The target was HlyU, a transcriptional activator from Alphaproteobacteria, with the sequence: MKTRNPDPSFAAEAACTLLRALASPHRLMMMCALLDRDRSVGELAETLGMRIANVSQHLTLLRKDGLVTARRDGQTVWYAIASPAARELLAALHGIYCTPAAGDVPSSNTRQAPSSDKRPPR

Its binding site spanned helices, strands and loops. The starting design was a 76-residue helical minibinder with the sequence: PPPSSASAALYSWIRSQIDDARASGSISDSTDDALETLAWEMDDVFNNGLDDEDELYETLQDFYAQFADIIDDDDD

In silico complex, binder last:
């Protein structure tokens, strides 16, 4: 792909497509979860606390824009990031928003709520 | 837990629509690839067994909407 195009409108269009695709906290978090390894739809849903329908919908949008790719292994579909530009942008956003987390914010995960109701939600 | 007969019927019907379109010989290679991936996602969701039947049924309806969009994108 040529990066030094004399007509910058091609580069702007490509950048806007990427930015539009990532302009959703859910899609952004899903892409970040894919940075370190491939994940299935079910794993993304569990890891991010999202419903499977939402994850599937977002993955379809991301795949349509070329940001992820799917492969089938048995009865499971695995997703991976397919865009080097997306990887670079995600790394930049991480550096901007996740550097010096001031304050004593509790760990982001772990069930610390000692609920006496042991039943999962319906 | 296995899906209800309604969700199983919808899943099978949508799969037949996808399979028919792919067998038609009138779609582009990129559309064929998109339909294959959609079928994979439908199989994955159906086999992973959403506990909520209404959510499973709604998710299958969303897959059919995606199928229609993919077919529409095959136009010039």
């Amino acid at each position: 792909m040529k990066t030094r195009n004399p007509d910058p409108s091609f580069a702007a269009e490509a950048a806007c497509t990427l930015l539009r695709a990532l302009a959703s906290p859910h899609r952004l978090m899903m892409m970040c979860a894919l940075l370190d390894r491939d994940r299935s739809v079910g794993e993304l849903a569990e890891t991010l606390g999202m419903r499977i329908a939402n994850v599937s919908q977002h993955l379809t949008l991301l795949r349509k824009d070329g940001l992820v790719t799917a492969r089938r292994d048995g009865q499971t579909v695995w997703y991976a990031i397919a865009s080097p530009a997306a990887r670079e942008l995600l790394a930049a956003l991480h550096g901007i928003y996740c550097t010096p987390a001031a304050g004593d914010v509790p760990s982001s995960n772990t069930r610390q709520a000692p609920s006496s109701d042991k039943r999962p939600p319906r | 837990p296995p899906p209800s007969s309604a969700s199983a019927a919808l899943y099978s019907w949508i799969r037949s629509q996808i399979d028919d379109a792919r067998a038609s010989g009138s779609i582009s290679d990129s559309t064929d690839d998109a339909l294959e991936t959609l079928a994979w996602e439908m199989d994955d969701v159906f086999n992973n067994g959403l506990d909520d039947e209404d959510e499973l049924y709604e998710t299958l309806q969303d897959f059919y909407a995606q199928f229609a969009d993919i077919i529409d994108d095959d136009d010039d």

The target site comprised V41, I52, A53, S56, Q57, R63 and K64 in helices, A70, R71, R72, T76, V77 and Y79 in strands, and R51 and Q75 in loops. All structures and binding outcomes described here were computed, and none rested on a measurement. Each candidate was made from the running best, initially the starting design, and compared with it. Edits always refer to the binder.

Candidate 1 carried E41Q/E55L, in helices 2 and 3. Neither glutamate had assignable contacts, because the starting design could not be placed reliably on the target. The candidate underperformed in silico and was dropped. Its placement was also uncertain, leaving no structural explanation.

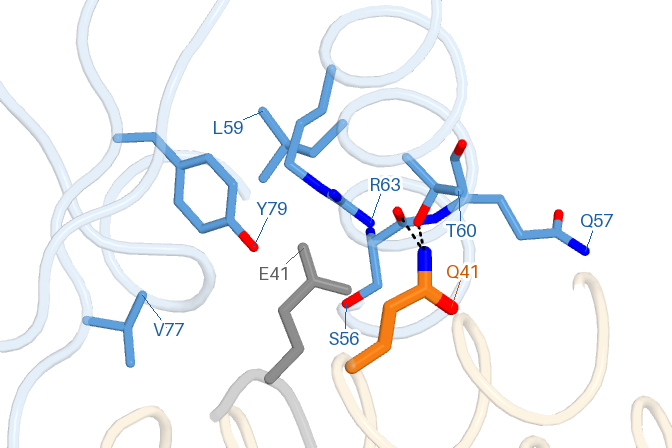
E41Q, with the old side chain in gray, the new one in orange, and target residues including S56, V77 and Y79 in blue. In every panel, a dashed line is a polar contact in that particular model; a bond that most other predictions lack is treated as absent in the text.

Candidate 2 introduced Q66L in helix 3, where the glutamine likewise had no defined partner. Predicted affinity rose, and this became the running best. The binder now adopted a well-defined pose, with L66 against target A53 and Q57. A nonpolar side chain probably suited the alanine methyl group and the aliphatic part of Q57.

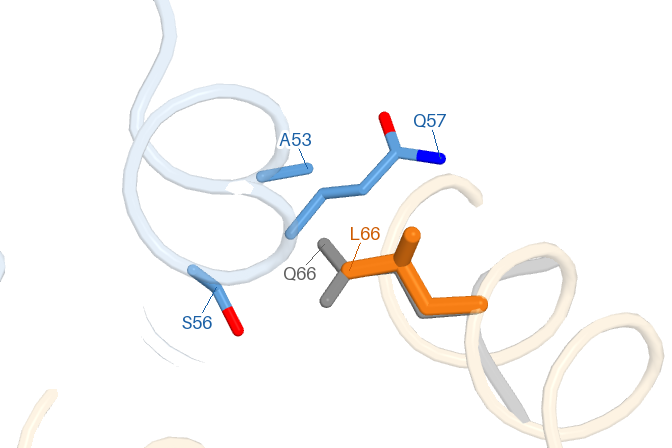
Q66L beside target A53, S56 and Q57, with the old binder overlaid on the new pose.

Candidate 3 made the edit L50I at a loop leucine that rested on target I52. Predicted affinity was essentially unchanged, and the leucine was retained. Isoleucine touched the same residue, suggesting that either aliphatic shape could serve.

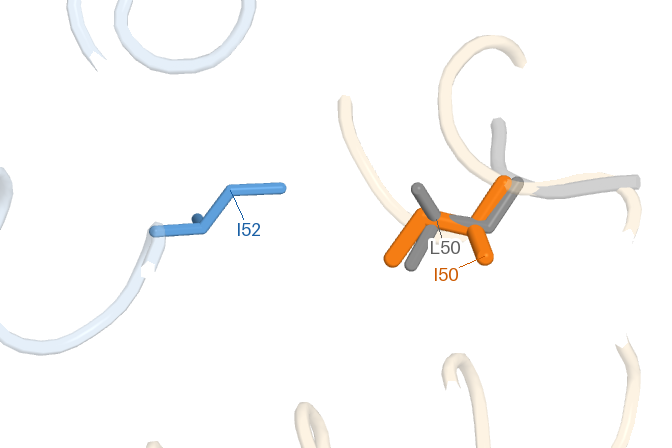
L50I next to target I52.

Candidate 4 replaced the same partner of target I52 through L50Q. The predicted effect was negative, and the edit was discarded. Q50 made no persistent contact, although binder F63 now reached target S56. A polar amide was presumably a poor cover for the hydrophobic isoleucine.

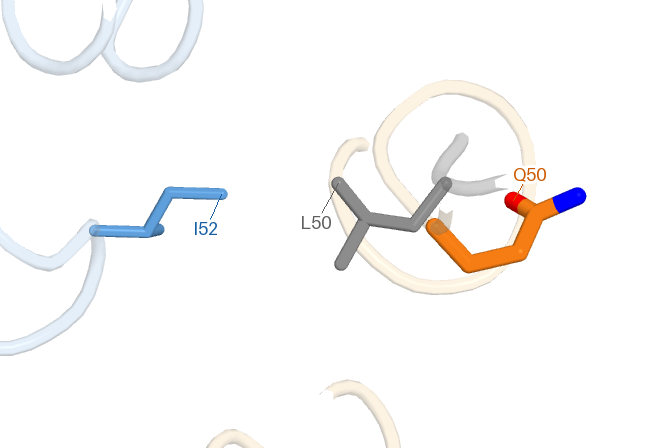
L50Q next to target I52.

Candidate 5 combined T37F/D43Y in helix 2. Binder T37 had touched and hydrogen-bonded to target R63, while D43 had lain against target R72 in a salt bridge. The pair was expected to reduce affinity and was not kept. F37 contacted target R63 and A70, Y43 contacted target Q75, and binder F63 gained target S56. Losing the salt bridge may have outweighed these additions, but neither edit was tested alone.

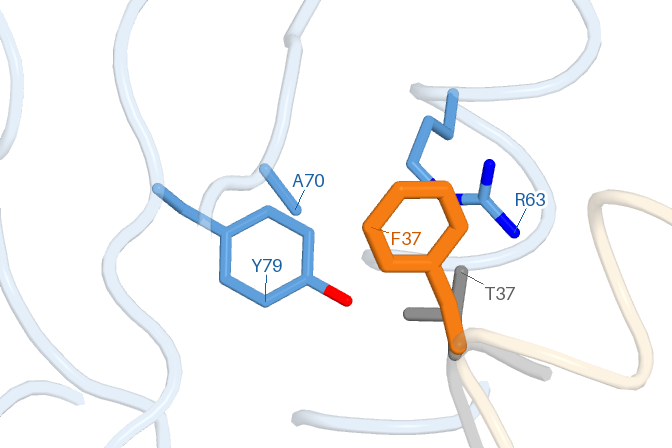
T37F with target R63, A70 and Y79.

Candidate 6 carried W40S/N48D, also in helix 2. The tryptophan had covered target A70, R71, R72 and V77, and the asparagine had hydrogen-bonded to the backbone of target Q75. Predicted affinity fell sharply, and the running best stood. No reliable pose remained. Serine could hardly replace a broad indole ring on the strands, and aspartate lacks the amide's hydrogen-bond donor, so either edit might have been responsible.

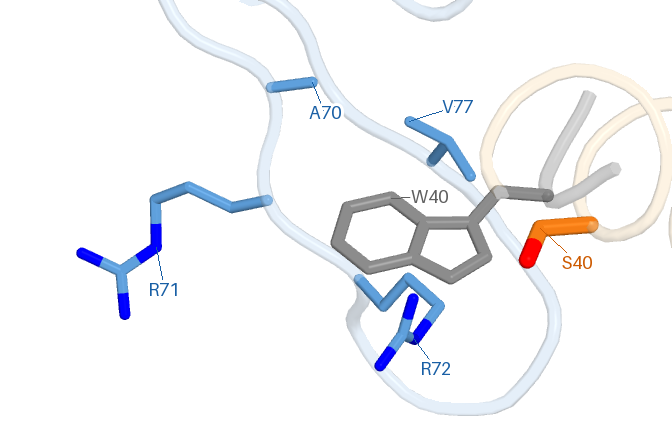
W40S with target A70, R71, R72 and V77.

Candidate 7 introduced D44T. This helix 2 aspartate had contacted target Q75 and T76 and hydrogen-bonded to the backbone of V77. The edit was predicted to destabilize the complex greatly and was rejected. The binder could no longer be positioned with confidence. A carboxylate is a good acceptor for a backbone NH, and threonine probably lacked the reach or geometry to substitute.

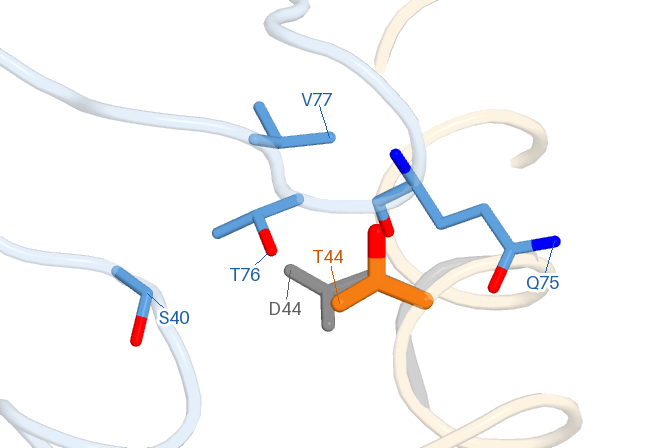
D44T overlaid on the earlier pose, near target S40, Q75, T76 and V77.

Candidate 8 paired T59I/D62L in helix 3. T59 had touched target I52, and D62 had contacted target A53 and formed a salt bridge with target R51. The candidate underperformed by a wide margin in silico and was set aside. Its binding mode was undefined. Removing the charge opposite the arginine was a plausible cause, though T59I could also have contributed.

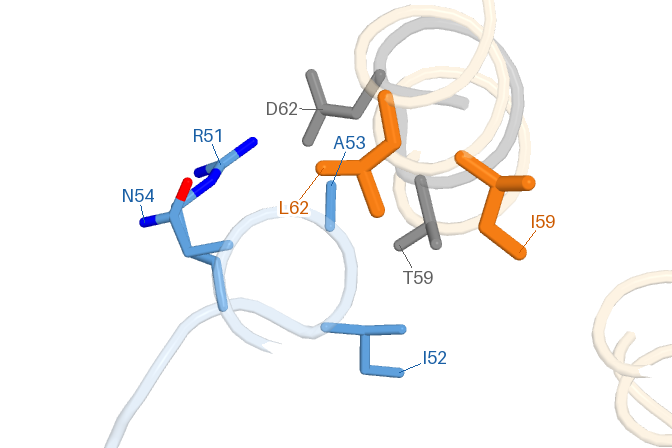
T59I/D62L overlaid on the earlier pose, near target R51, I52, A53 and N54.

Candidate 9 carried D43T/L66W, altering the aspartate paired with target R72 and the leucine on target A53 and Q57. The predicted effect was strongly negative, and neither edit was kept. The model yielded no dependable pose. Tryptophan may have been too bulky against the target helix, the lost salt bridge may have mattered, or both.

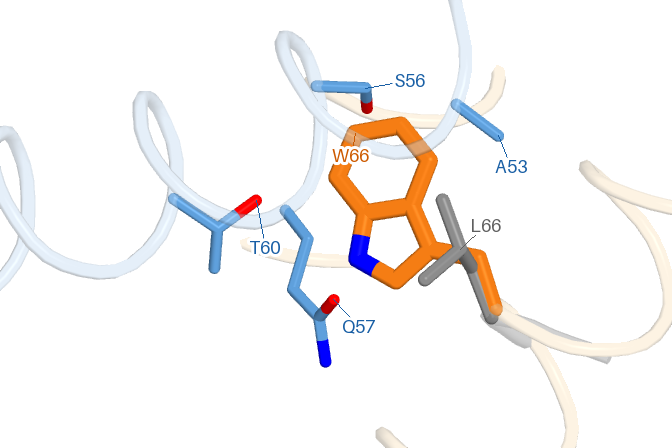
L66W overlaid on the earlier pose, near target A53, S56, Q57 and T60.

Candidate 10, D44H/N48D, changed the residues that hydrogen-bonded to the target backbone at V77 and Q75, respectively. It was expected to reduce affinity substantially and was dropped. Placement was again unreliable. Together with D44T, this suggested a specific need for aspartate at position 44, although the share due to N48D was unknown.

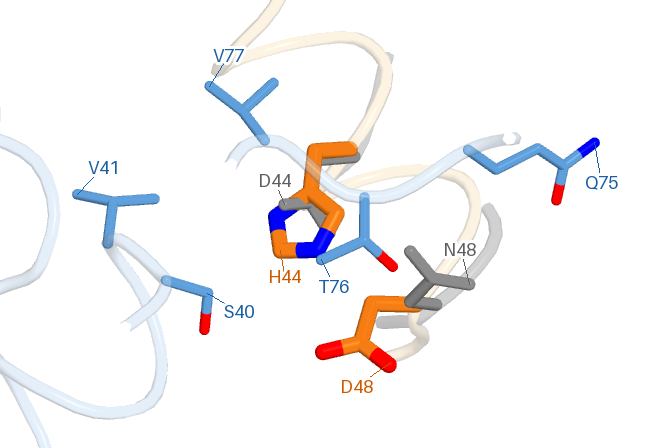
D44H/N48D overlaid on the earlier pose, near target Q75, T76 and V77.

Candidate 11 made the edit F63Y in helix 3, where the phenylalanine had leaned on target I52. It outperformed in silico and became the running best. Y63 kept that contact while touching and hydrogen-bonding to target S56. Elsewhere, binder I70 gained target T60 and binder V45 lost target I52. The hydroxyl apparently supplied a polar partner for the serine without sacrificing the ring's packing.

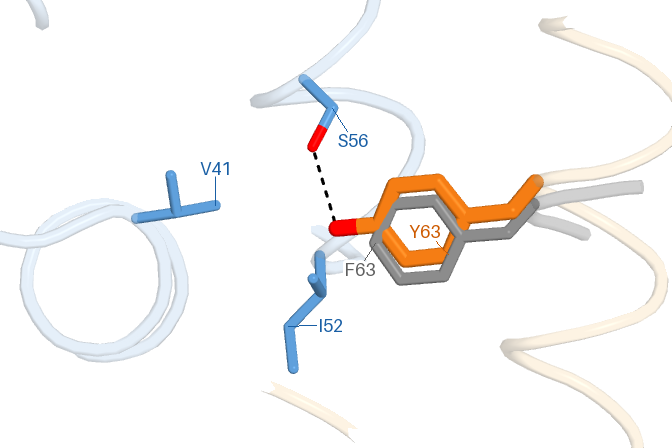
F63Y with target V41, I52 and S56.

Candidate 12 introduced N48M at the asparagine bonded to the backbone of target Q75. Predicted affinity fell, so the asparagine stayed. Methionine found no lasting partner, and the loss of the hydrogen bond was the likely cost.

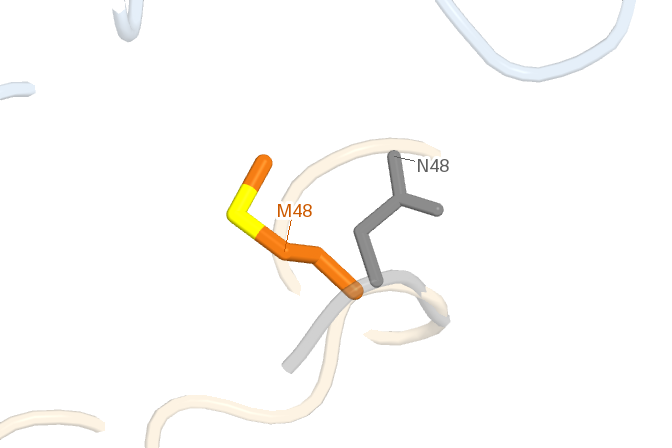
N48M with the old binder overlaid on the new pose and no target residue near enough to be drawn.

Candidate 13 carried N47Y, at a helix 2 residue that touched target Q75. The edit was predicted to stabilize the complex and was carried forward. Y47 lay against the same glutamine, and binder N48 gained a hydrogen bond to target T76. The ring may have offered a broader surface to the target loop and helped seat its neighbor.

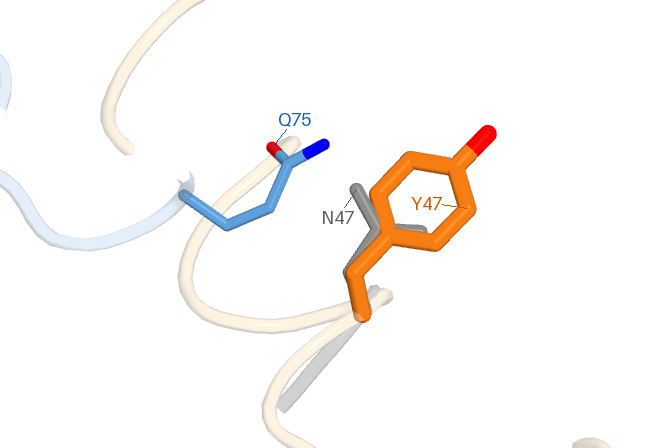
N47Y beside target Q75.

Candidate 14 combined D20A/V45I. D20, in helix 1, had no regular contact with the target, and V45, in helix 2, only grazed target I52. The predicted effect was positive, and both edits entered the running best. A20 remained out of contact, whereas I45 packed against the target isoleucine. Binder Y63 and L66 picked up contact with target A53, while binder E41, L66 and I70 lost target V77, S56 and T60, respectively. Fuller packing by the extra carbon at position 45 was the simplest explanation, but the edits were not separated.

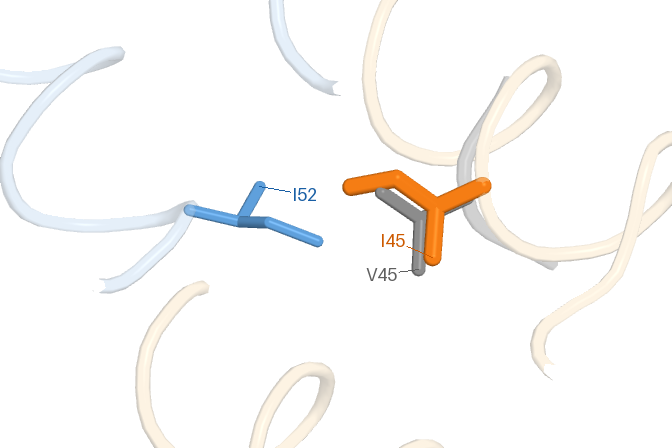
V45I beside target I52.

Candidate 15 introduced D62E at the aspartate that paired with target R51 and touched A53. Predicted affinity fell steeply, and the edit was rejected. No trustworthy pose was obtained even though the charge was conserved, which suggested that side-chain length mattered here.

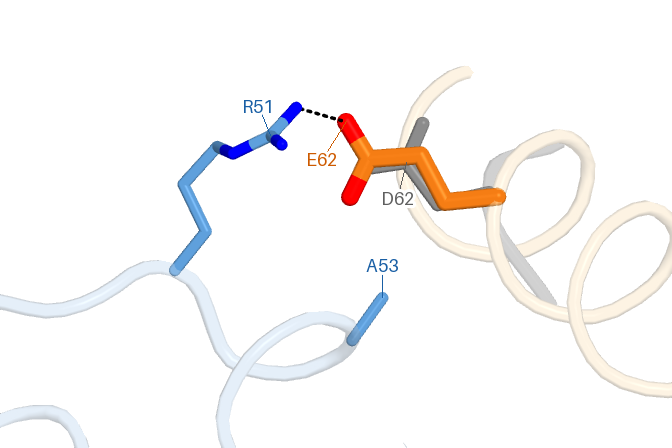
D62E with target R51 and A53.

Candidate 16 replaced the same neighbor of target R51 and A53 through D62G. It underperformed severely in silico, and the aspartate was retained. Glycine made no salt bridge and only brushed target A53. Binder Y63 and L66 lost that alanine, while L66 and I70 regained target S56 and T60, respectively. Aspartate thus seemed to provide both the charge and the fit that held helix 3 in position.

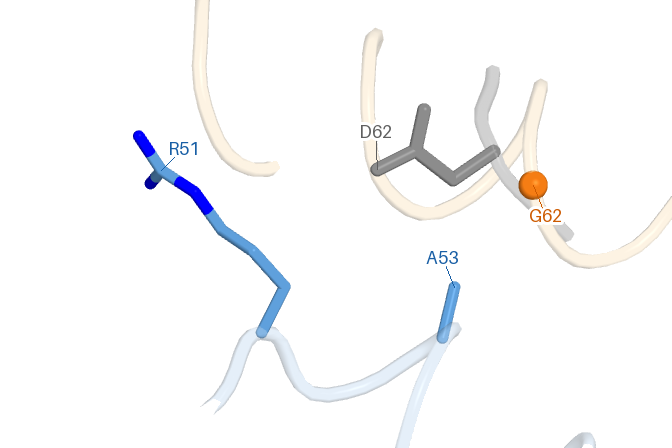
D62G with target R51 and A53.

Candidate 17 carried T37V/D52S. T37 had touched and hydrogen-bonded to target R63, and D52, in a binder loop, had no consistent partner. The pair was expected to enhance affinity and was adopted. V37 packed against target R63 and A70, while binder S52 stayed out of contact. The threonine hydrogen bond therefore appeared dispensable. Compact nonpolar packing may have helped, although removal of the loop charge could not be excluded as the cause.

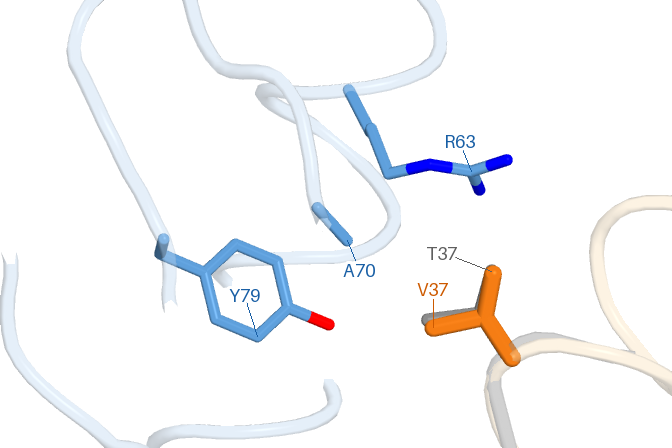
T37V with target R63, A70 and Y79.

Candidate 18 made the edit D51L at a loop aspartate with no stable target contact. The predicted effect was neutral, and the running best was unchanged. L51 reached target I52, but binder L50 lost it. Binder D43 also lost its packing on target R72, and N48 its hydrogen bond to target T76. One leucine seemed to have taken over from another, with no net gain.

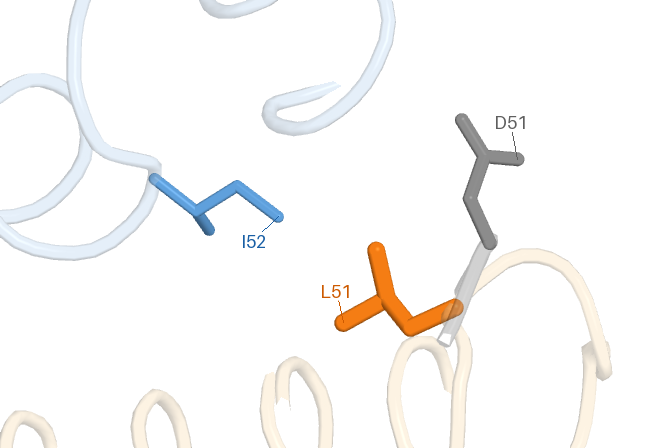
D51L next to target I52.

The best design overall was candidate 17, which carried D20A/T37V/V45I/N47Y/D52S/F63Y/Q66L, had a confidently modelled interface and far outperformed the starting design in silico. Its sequence was: PPPSSASAALYSWIRSQIDAARASGSISDSTDDALEVLAWEMDDIFYNGLDSEDELYETLQDYYALFADIIDDDDD

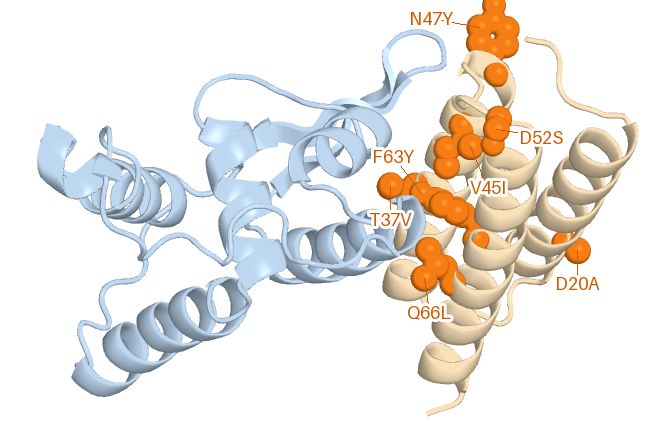
The final complex, with the target in pale blue, the binder in pale orange and side chains that differ from the start as orange spheres.

Taken together, the predictions favored a binder that engaged the target through helices 2 and 3, with nonpolar packing flanked by closely fitted polar groups. Binder I45, L50, T59 and Y63 surrounded target I52, and an aliphatic residue was preferred at position 50. Leucine at 66, on target A53 and Q57, was enough to establish a defined pose. Tyrosine was preferred to phenylalanine at 63, although in the final model the hydrogen bond to target S56 came from binder E41, which also bonded to target Y79.

Along the target strands and the Q75 loop, the predictions favored aspartate at binder position 44 for its backbone hydrogen bond, tyrosine at 47 and asparagine at 48. Tryptophan at 40 and valine at 37 were supported only by paired edits. Acidic binder residues met the target's arginines: D33 with R63, D43 with R72, and E58 and D62 with R51. The predictions argued against lengthening or removing the side chain of D62, replacing D44, or placing glutamine at 50 or methionine at 48. With less certainty, they also disfavored shrinking W40, enlarging L66 to tryptophan and giving up the charge of D43.